Researcher: The target is a phosphohistidine phosphatase from Gammaproteobacteria: MKMLTLVRHAKSSWKDPELSDFDRPLNKRGKRDLPLMAARLVDMNIQPDLILSSGARRAMATAELIAMEQDYSTDKIIEIPELYHARSETLINLLQSQSDHYRSILVVGHSPTLEMASFYLTQELIPKFPTSGVIQLALSITSWEEVAESCGTLERLDYPKLHP

The starting minibinder is: QEISEEEFEELKEEAKERAEEGFDAVIELLKESGVASILIDILSDLFLDLIDDAEEDVDDVEDYAKVLDKKSRELVEEFVEYYF

Structure prediction before any mutation:
Amino acid sequence: MKMLTLVRHAKSSWKDPELSDFDRPLNKRGKRDLPLMAARLVDMNIQPDLILSSGARRAMATAELIAMEQDYSTDKIIEIPELYHARSETLINLLQSQSDHYRSILVVGHSPTLEMASFYLTQELIPKFPTSGVIQLALSITSWEEVAESCGTLERLDYPKLHP
Amino acid sequence: QEISEEEFEELKEEAKERAEEGFDAVIELLKESGVASILIDILSDLFLDLIDDAEEDVDDVEDYAKVLDKKSRELVEEFVEYYF
């Protein structure tokens, strides 16, 4: 069994209209919500062997805080440029190429890529997936190359508004 | 002339309503084009995030209307590129 955790980046700021989308930082609400959700990942005993992230500033900032809370070295986060503006197939192919040494992979990315990948993997609809949202999937596979349609189940959906 | 806080909120609400009307029209066209309902739902949620971002980050009414217009068009354009 392999575990996959999908995290939508924390909320970013529009206060500087001259910044490109790629370079938008976290906003005040994102900085408030992310530590709470990172702590919940620890409480859920999510212990990723590998953290992959889109290269967007908001995604890397999200991945870095999650890694710090997990005692995962931030320099071992793998930046995946293709996850920015990606179709879900790109994420599926990326997972299929991963070493079987990894049992628990965490991916920080963007909507709609993450939701569509989750639906492909589980055939389960999720009602909402806001920023700092977490989807935890249990994949009924022994090798990452076996990642395919309907290979997993939705174990948990969590996000900041569930915990006021 | 300064406008009252109530007039300011009314103008923001009008800009939001115009953006919502434009977005709803796009949603209807996507449905007519056969776009899957899961994608429509995700796009709608992203539009709500866009409204929330503008409320949080943009303090001036003129800038609020411009940001909503710009960002909603960008959202739709990016979505269409991924679908088509």

How does it sit?

Modeller: Mainly on its second helix. Binder Ile38, Leu39 and Ile42 cover a largely hydrophobic patch around target Met116. Further along, binder aspartates pair with target Arg8, Lys11 and Arg29, while the second and third helices share the target's loop residue Trp14. All structures and outcomes here are computed predictions about the interface, not measurements. Each trial is compared with the best design so far, the reference.

Researcher: What do the binder mutations L50E and E56P do together?

Modeller: Leu50 packs against target Trp14, while Glu56 only grazes target Lys11, Asn27 and Arg29. The modelled interaction gets much weaker, with no reliable pose. Charge beside the tryptophan or a helix-breaking proline could be responsible.

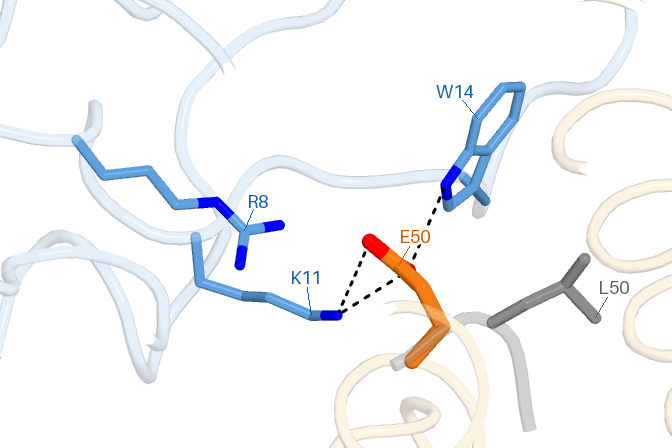
L50E near target Arg8, Lys11 and Trp14, with the old side chain gray, the new one orange and target residues blue. These views use one predicted model apiece and draw its polar contacts as dashes; the text counts only contacts that most of the models share.

Researcher: And I38W?

Modeller: Ile38 touches target Met116, Phe119 and Leu125. Tryptophan strengthens the modelled interaction and becomes the reference. It keeps only Phe119 and Leu125, and binder Ile42 also leaves Met116, but the broad ring probably covers those two hydrophobic residues better.

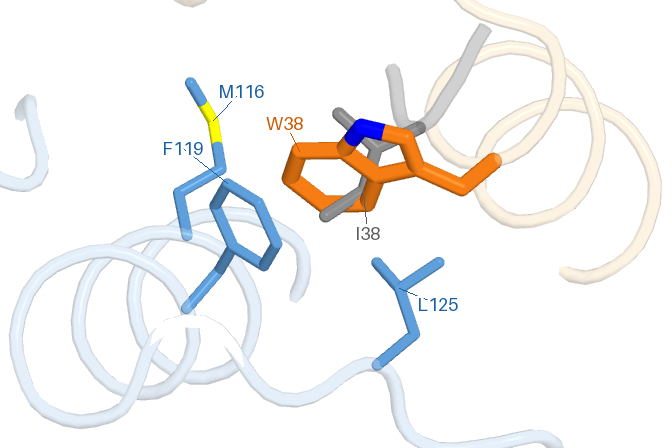
I38W with target Met116, Phe119 and Leu125.

Researcher: What about D57L with Y82I?

Modeller: Asp57 lies along target Ser13, Trp14 and Lys15, hydrogen-bonding to Trp14's backbone. Tyr82 rests on target His85, Ala86 and Pro112. The modelled interaction weakens sharply, and placement becomes uncertain. Leucine's side chain cannot hydrogen-bond, which may matter, though this trial cannot separate the mutations.

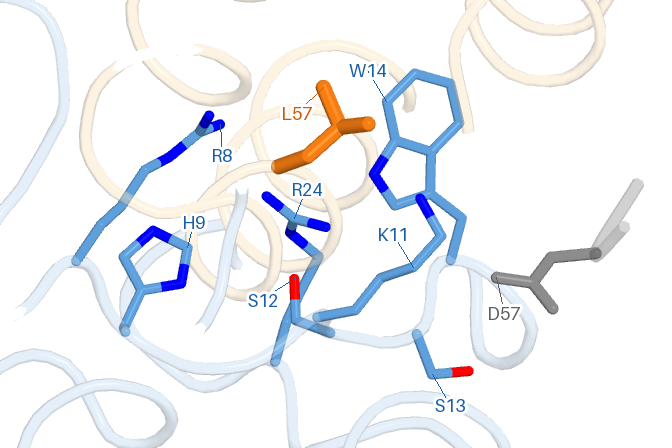
D57L laid onto the earlier design's pose, near target Lys11, Ser13 and Trp14.

Researcher: How does L39Y fare?

Modeller: Leu39 sits against target Met116. With tyrosine, the modelled interaction is weaker. The Met116 contact stays, while binder Tyr82 trades target His85 for Ser88 and Met116. Perhaps the bulkier ring disturbs neighbouring packing.

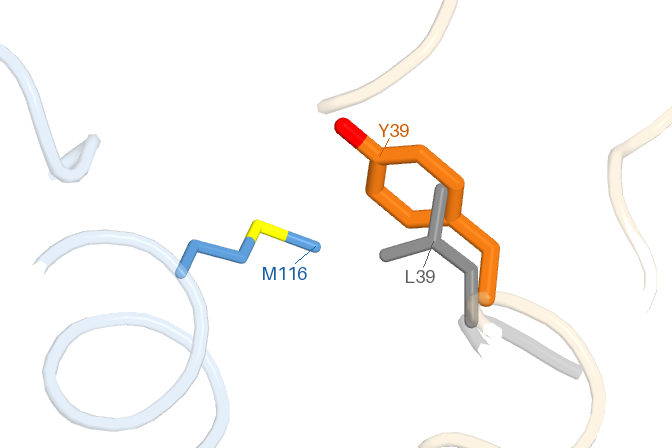
L39Y beside target Met116.

Researcher: Suppose we combine D52N and E56K?

Modeller: Asp52 forms salt bridges with target Lys11 and Arg29, and Glu56 now pairs with Arg29 too. The modelled interaction gets far weaker, leaving no dependable pose. Removing two negative charges and adding a positive one probably suits this basic patch poorly.

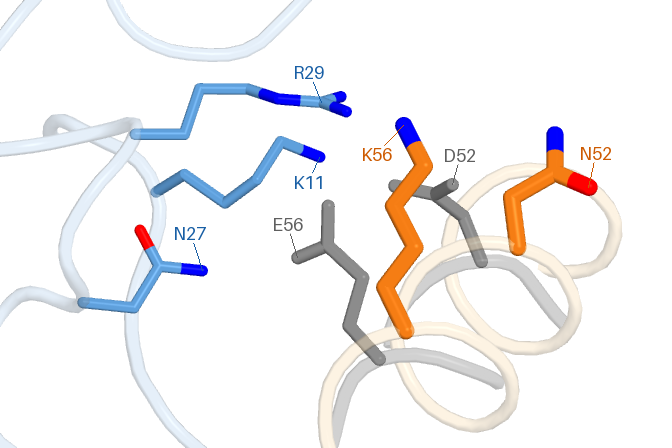
D52N and E56K near target Lys11, Asn27 and Arg29.

Researcher: And L46N together with Y82I?

Modeller: Leu46 scarcely reaches target Arg8, Ser111 and Pro112, while Tyr82 lies against target His85, Ala86 and Pro112. The modelled interaction gets stronger, so both mutations enter the reference. Asn46 hydrogen-bonds to Arg8 and Ser111, and Ile82 keeps the tyrosine's partners. Binder Trp38 gains target Met116 and binder Lys71 pairs with target Asp21, though binder Asp49 loses Arg8. An amide plausibly suits this polar spot, but neither mutation alone can take the credit.

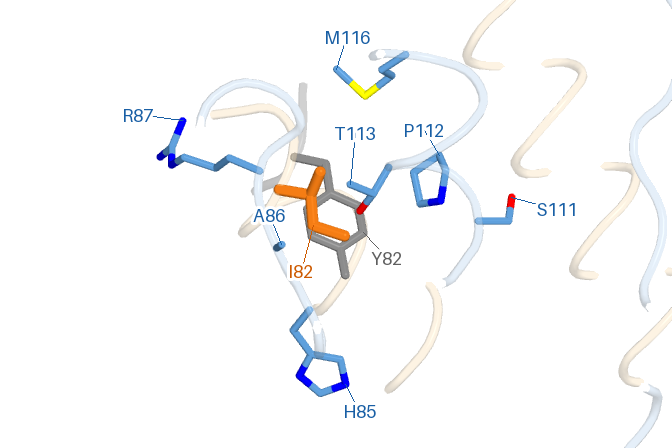
Y82I among target residues including His85, Ala86 and Pro112.

Researcher: What happens with N46D?

Modeller: Asn46 links target Arg8 and Ser111. Aspartate makes the modelled interaction much weaker. It forms a salt bridge to Arg8 but drops Ser111, and binder Ala54 and Asp57 lose their packing on target Trp14. Asparagine can both donate and accept hydrogen bonds, which may matter more here than charge pairing.

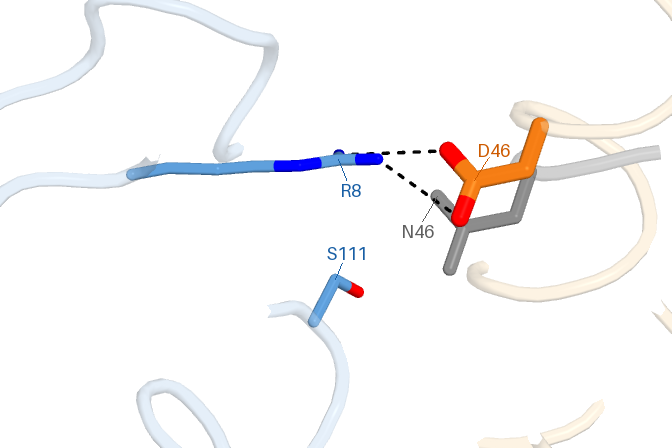
N46D with target Arg8 and Ser111.

Researcher: How about W38L plus N46Q?

Modeller: Trp38 covers target Met116, Phe119 and Leu125, and Asn46 holds its two hydrogen bonds. The result is a far weaker modelled interaction, with no trustworthy placement. Leucine may cover too little, or glutamine may be too long, or both.

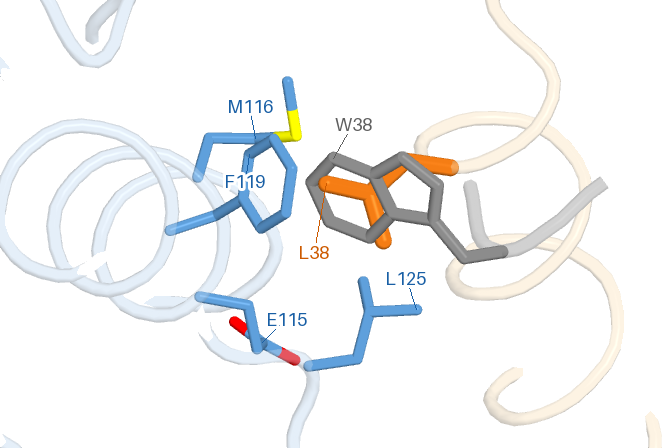
W38L near target Glu115, Met116, Phe119 and Leu125.

Researcher: What does L39K do?

Modeller: Leu39 still contacts target Met116. Lysine weakens the modelled interaction. It also reaches Met116, and binder Asp49 regains target Arg8 while binder Lys71 loses target Asp21. Given the tyrosine result, this spot seems to prefer a moderately sized, nonpolar side chain.

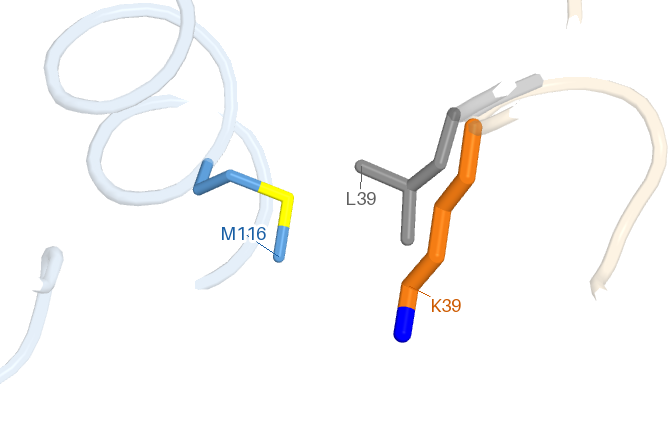
L39K beside target Met116.

Researcher: And E78D with F84S?

Modeller: Glu78 packs against and hydrogen-bonds to target His85, near the like-charged target Asp21. Phe84's backbone hydrogen-bonds to target Arg87. The modelled interaction is essentially unchanged, so the reference stays. Asp78 keeps His85 and sits clear of Asp21, while Ser84 only brushes Arg87. Small effects may cancel.

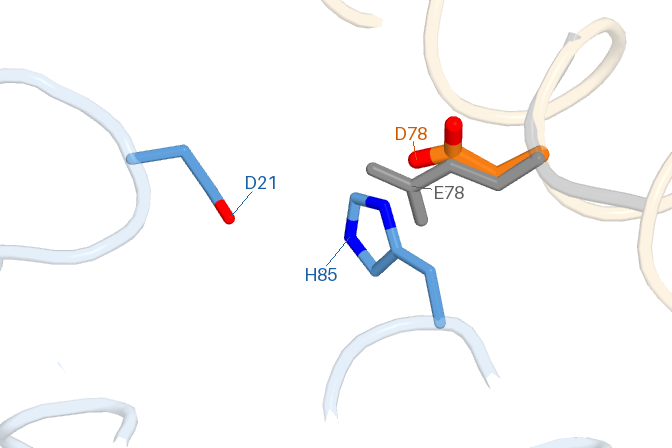
E78D with target Asp21 and His85.

Researcher: What about E81R?

Modeller: Glu81 makes only glancing contact with target Arg87. The modelled interaction holds level, and the mutation is not kept. Arg81 adds a backbone hydrogen bond to Arg87, apparently of little value here.

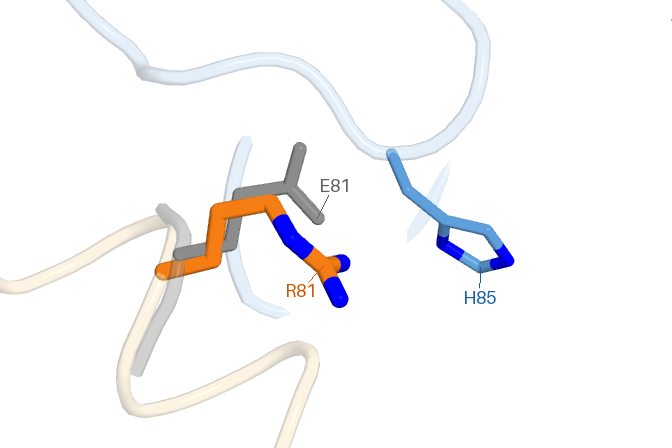
E81R near target His85.

Researcher: How does W38F compare?

Modeller: Trp38 spans target Met116, Phe119 and Leu125. With phenylalanine, the modelled interaction gets weaker. The smaller ring keeps Phe119 and Leu125 but misses Met116, and binder Lys71 loses target Asp21. Since tryptophan also outdoes isoleucine, a broad surface probably counts.

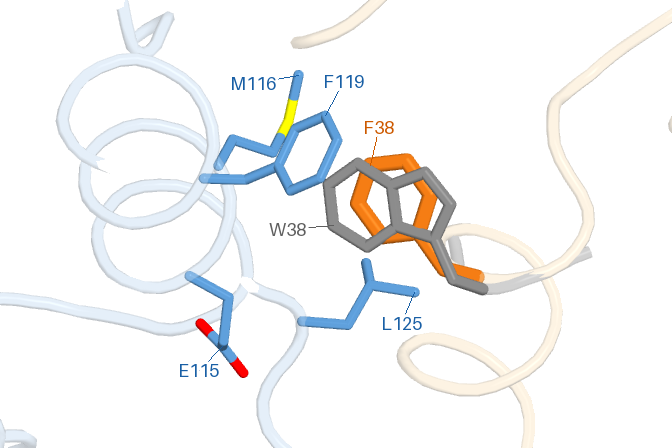
W38F with target Glu115, Met116, Phe119 and Leu125.

Researcher: And N46R paired with F84L?

Modeller: Asn46 bonds to target Arg8 and Ser111, and Phe84's backbone to target Arg87. This pair weakens the modelled interaction. Arg46 reaches Ser111's backbone but puts positive charge beside Arg8, and Leu84 has no lasting contact. Repulsion is a plausible cause, though the mutations are not separated.

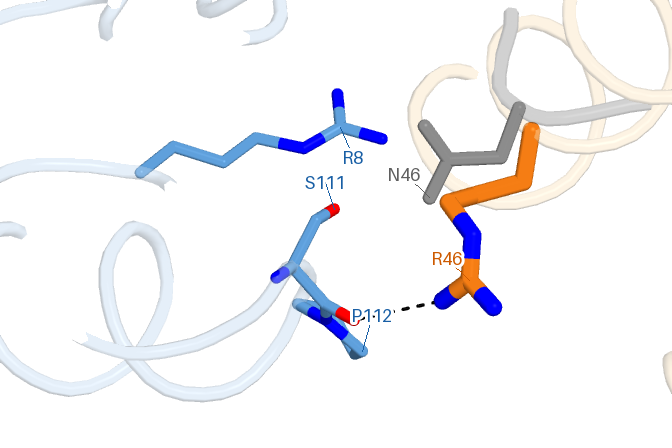
N46R near target Arg8, Ser111 and Pro112.

Researcher: What comes of L50F?

Modeller: Leu50 leans on target Trp14. The modelled interaction gets stronger, and Phe50 joins the reference. It keeps that partner, probably offering better ring-against-ring packing. Contacts shift elsewhere too: binder Leu43 replaces Ile42 on target Pro112, binder Asp63 reaches target Pro17, and binder Asp52 loses target Lys11.

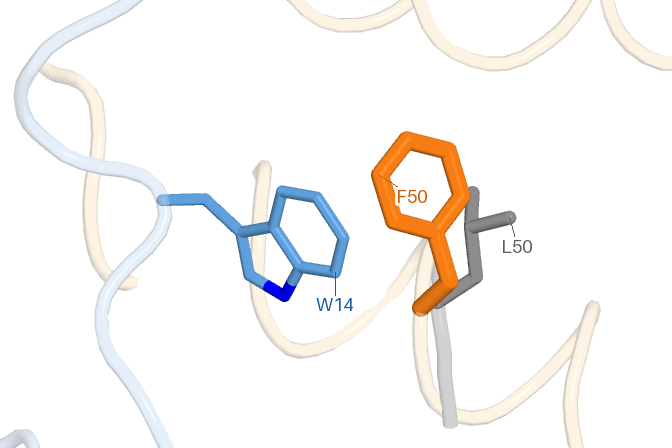
L50F beside target Trp14.

Researcher: Does K71R change anything?

Modeller: Lys71 also lies against target Trp14. The modelled interaction stays about the same, so lysine remains. Arg71 keeps Trp14 and pairs with target Asp21, while binder Leu43 loses target Pro112. Either long, basic side chain seems adequate.

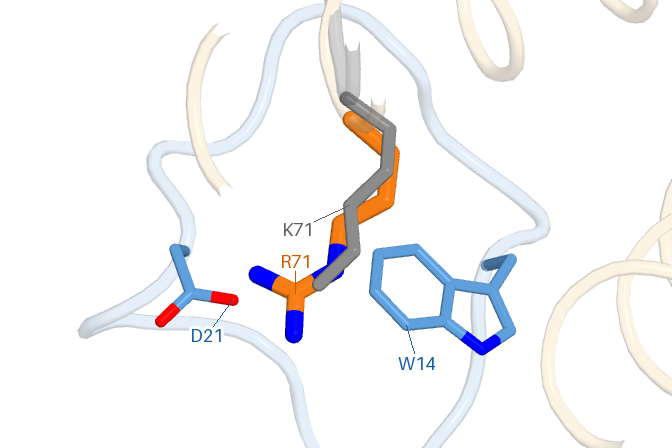
K71R with target Trp14 and Asp21.

Researcher: And D57E?

Modeller: Asp57 packs against target Trp14 and hydrogen-bonds to its backbone. Glutamate leaves the modelled interaction much as it is, and is not adopted. It preserves that bond and swaps the packing for a hydrogen bond to target Asn27, apparently an even trade.

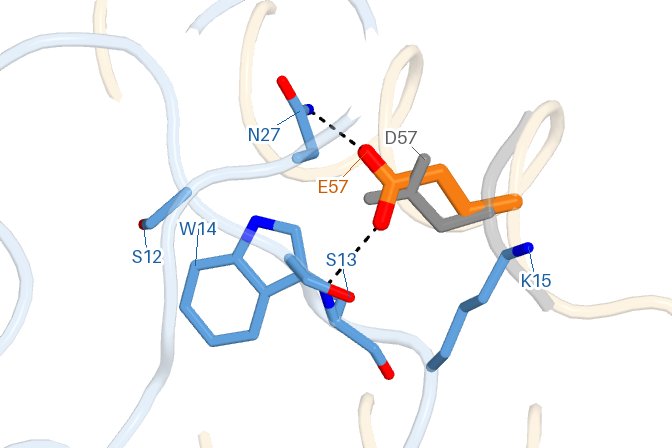
D57E near target Ser13, Trp14, Lys15 and Asn27.

Researcher: What about I27V?

Modeller: Binder Ile27, in the first helix, has no persistent target contact. There is no appreciable change in the modelled interaction, and the reference stands. Valine makes no steady contact either, which probably explains it.

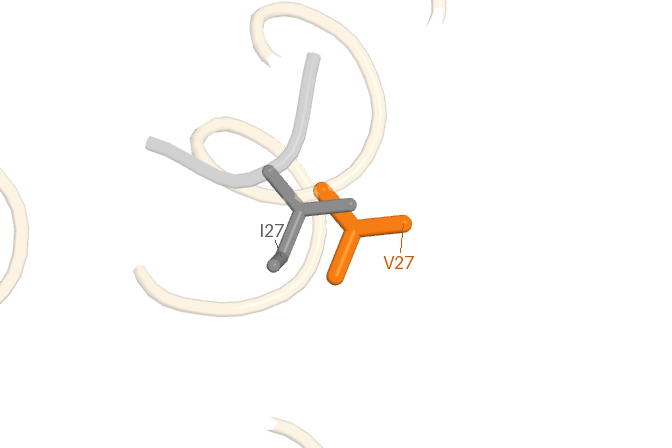
I27V, with no target residue close enough to draw.

Researcher: And D53E with K66E?

Modeller: Asp53 packs against target Lys11 and forms a salt bridge with it, while Lys66 rests on target Pro17. The modelled interaction comes out weaker. Glu53 gains hydrogen bonds to target Trp14 and Ser12's backbone but loses the salt bridge. Glu66 leaves the target, and binder Val67 and Lys70 also lose Pro17. Either set of losses could be responsible.

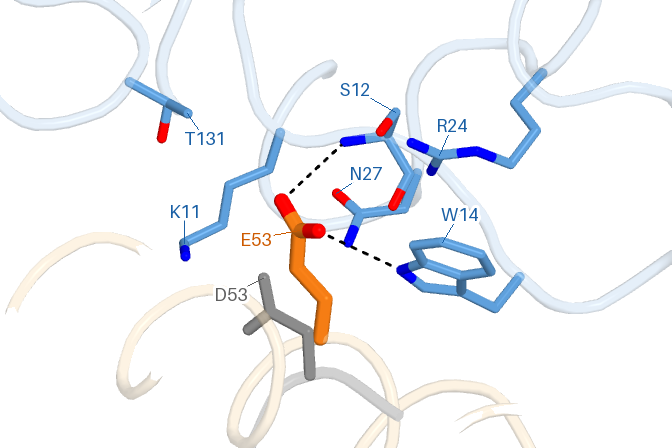
D53E among target residues including Lys11, Ser12 and Trp14.

Researcher: Which design comes out best overall?

Modeller: The one carrying I38W, L46N, L50F and Y82I. Its modelled interaction is much stronger than the starting design's, and its interface is predicted with confidence.

Its sequence is: QEISEEEFEELKEEAKERAEEGFDAVIELLKESGVASWLIDILSDNFLDFIDDAEEDVDDVEDYAKVLDKKSRELVEEFVEIYF

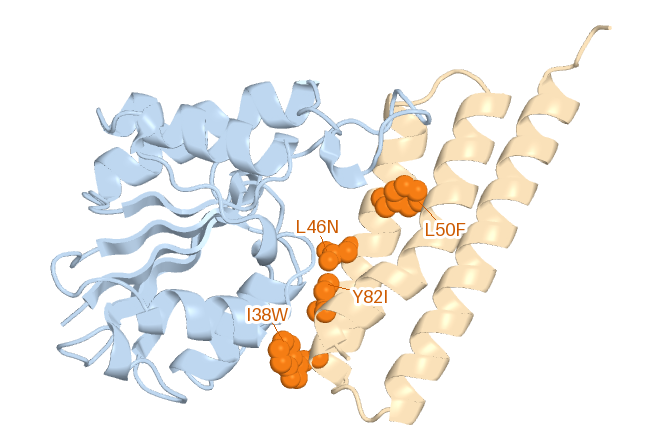
The final complex, with the target pale blue, the binder pale orange and side chains that differ from the start as orange spheres.

Researcher: So what does this target want from a binder?

Modeller: The predictions favor two hydrophobic anchors with a polar link between them. At one end, tryptophan at binder position 38 covers target Met116, Phe119 and Leu125, with leucine at 39 alongside. At the other, phenylalanine at 50 meets target Trp14, supported by binder Val58, Val67 and lysine or arginine at 71. Between them, a short, neutral asparagine at 46 links target Arg8 and Ser111.

Around these, they favor keeping aspartate at 53 for target Lys11, either acid at 57 for Trp14's backbone, and the third helix against target Pro17. Isoleucine at 82 fits against target His85 and Pro112, though its own contribution is unknown. Binder positions 27, 78, 81 and 84 tolerate the mutations in the level trials.

The predictions argue against smaller side chains at 38, tyrosine or lysine at 39, and charge at 46, most clearly aspartate. Paired trials also caution against proline within the second helix and against stripping the acids near target Lys11 and Arg29. An added salt bridge or hydrogen bond does not by itself ensure a stronger modelled interaction.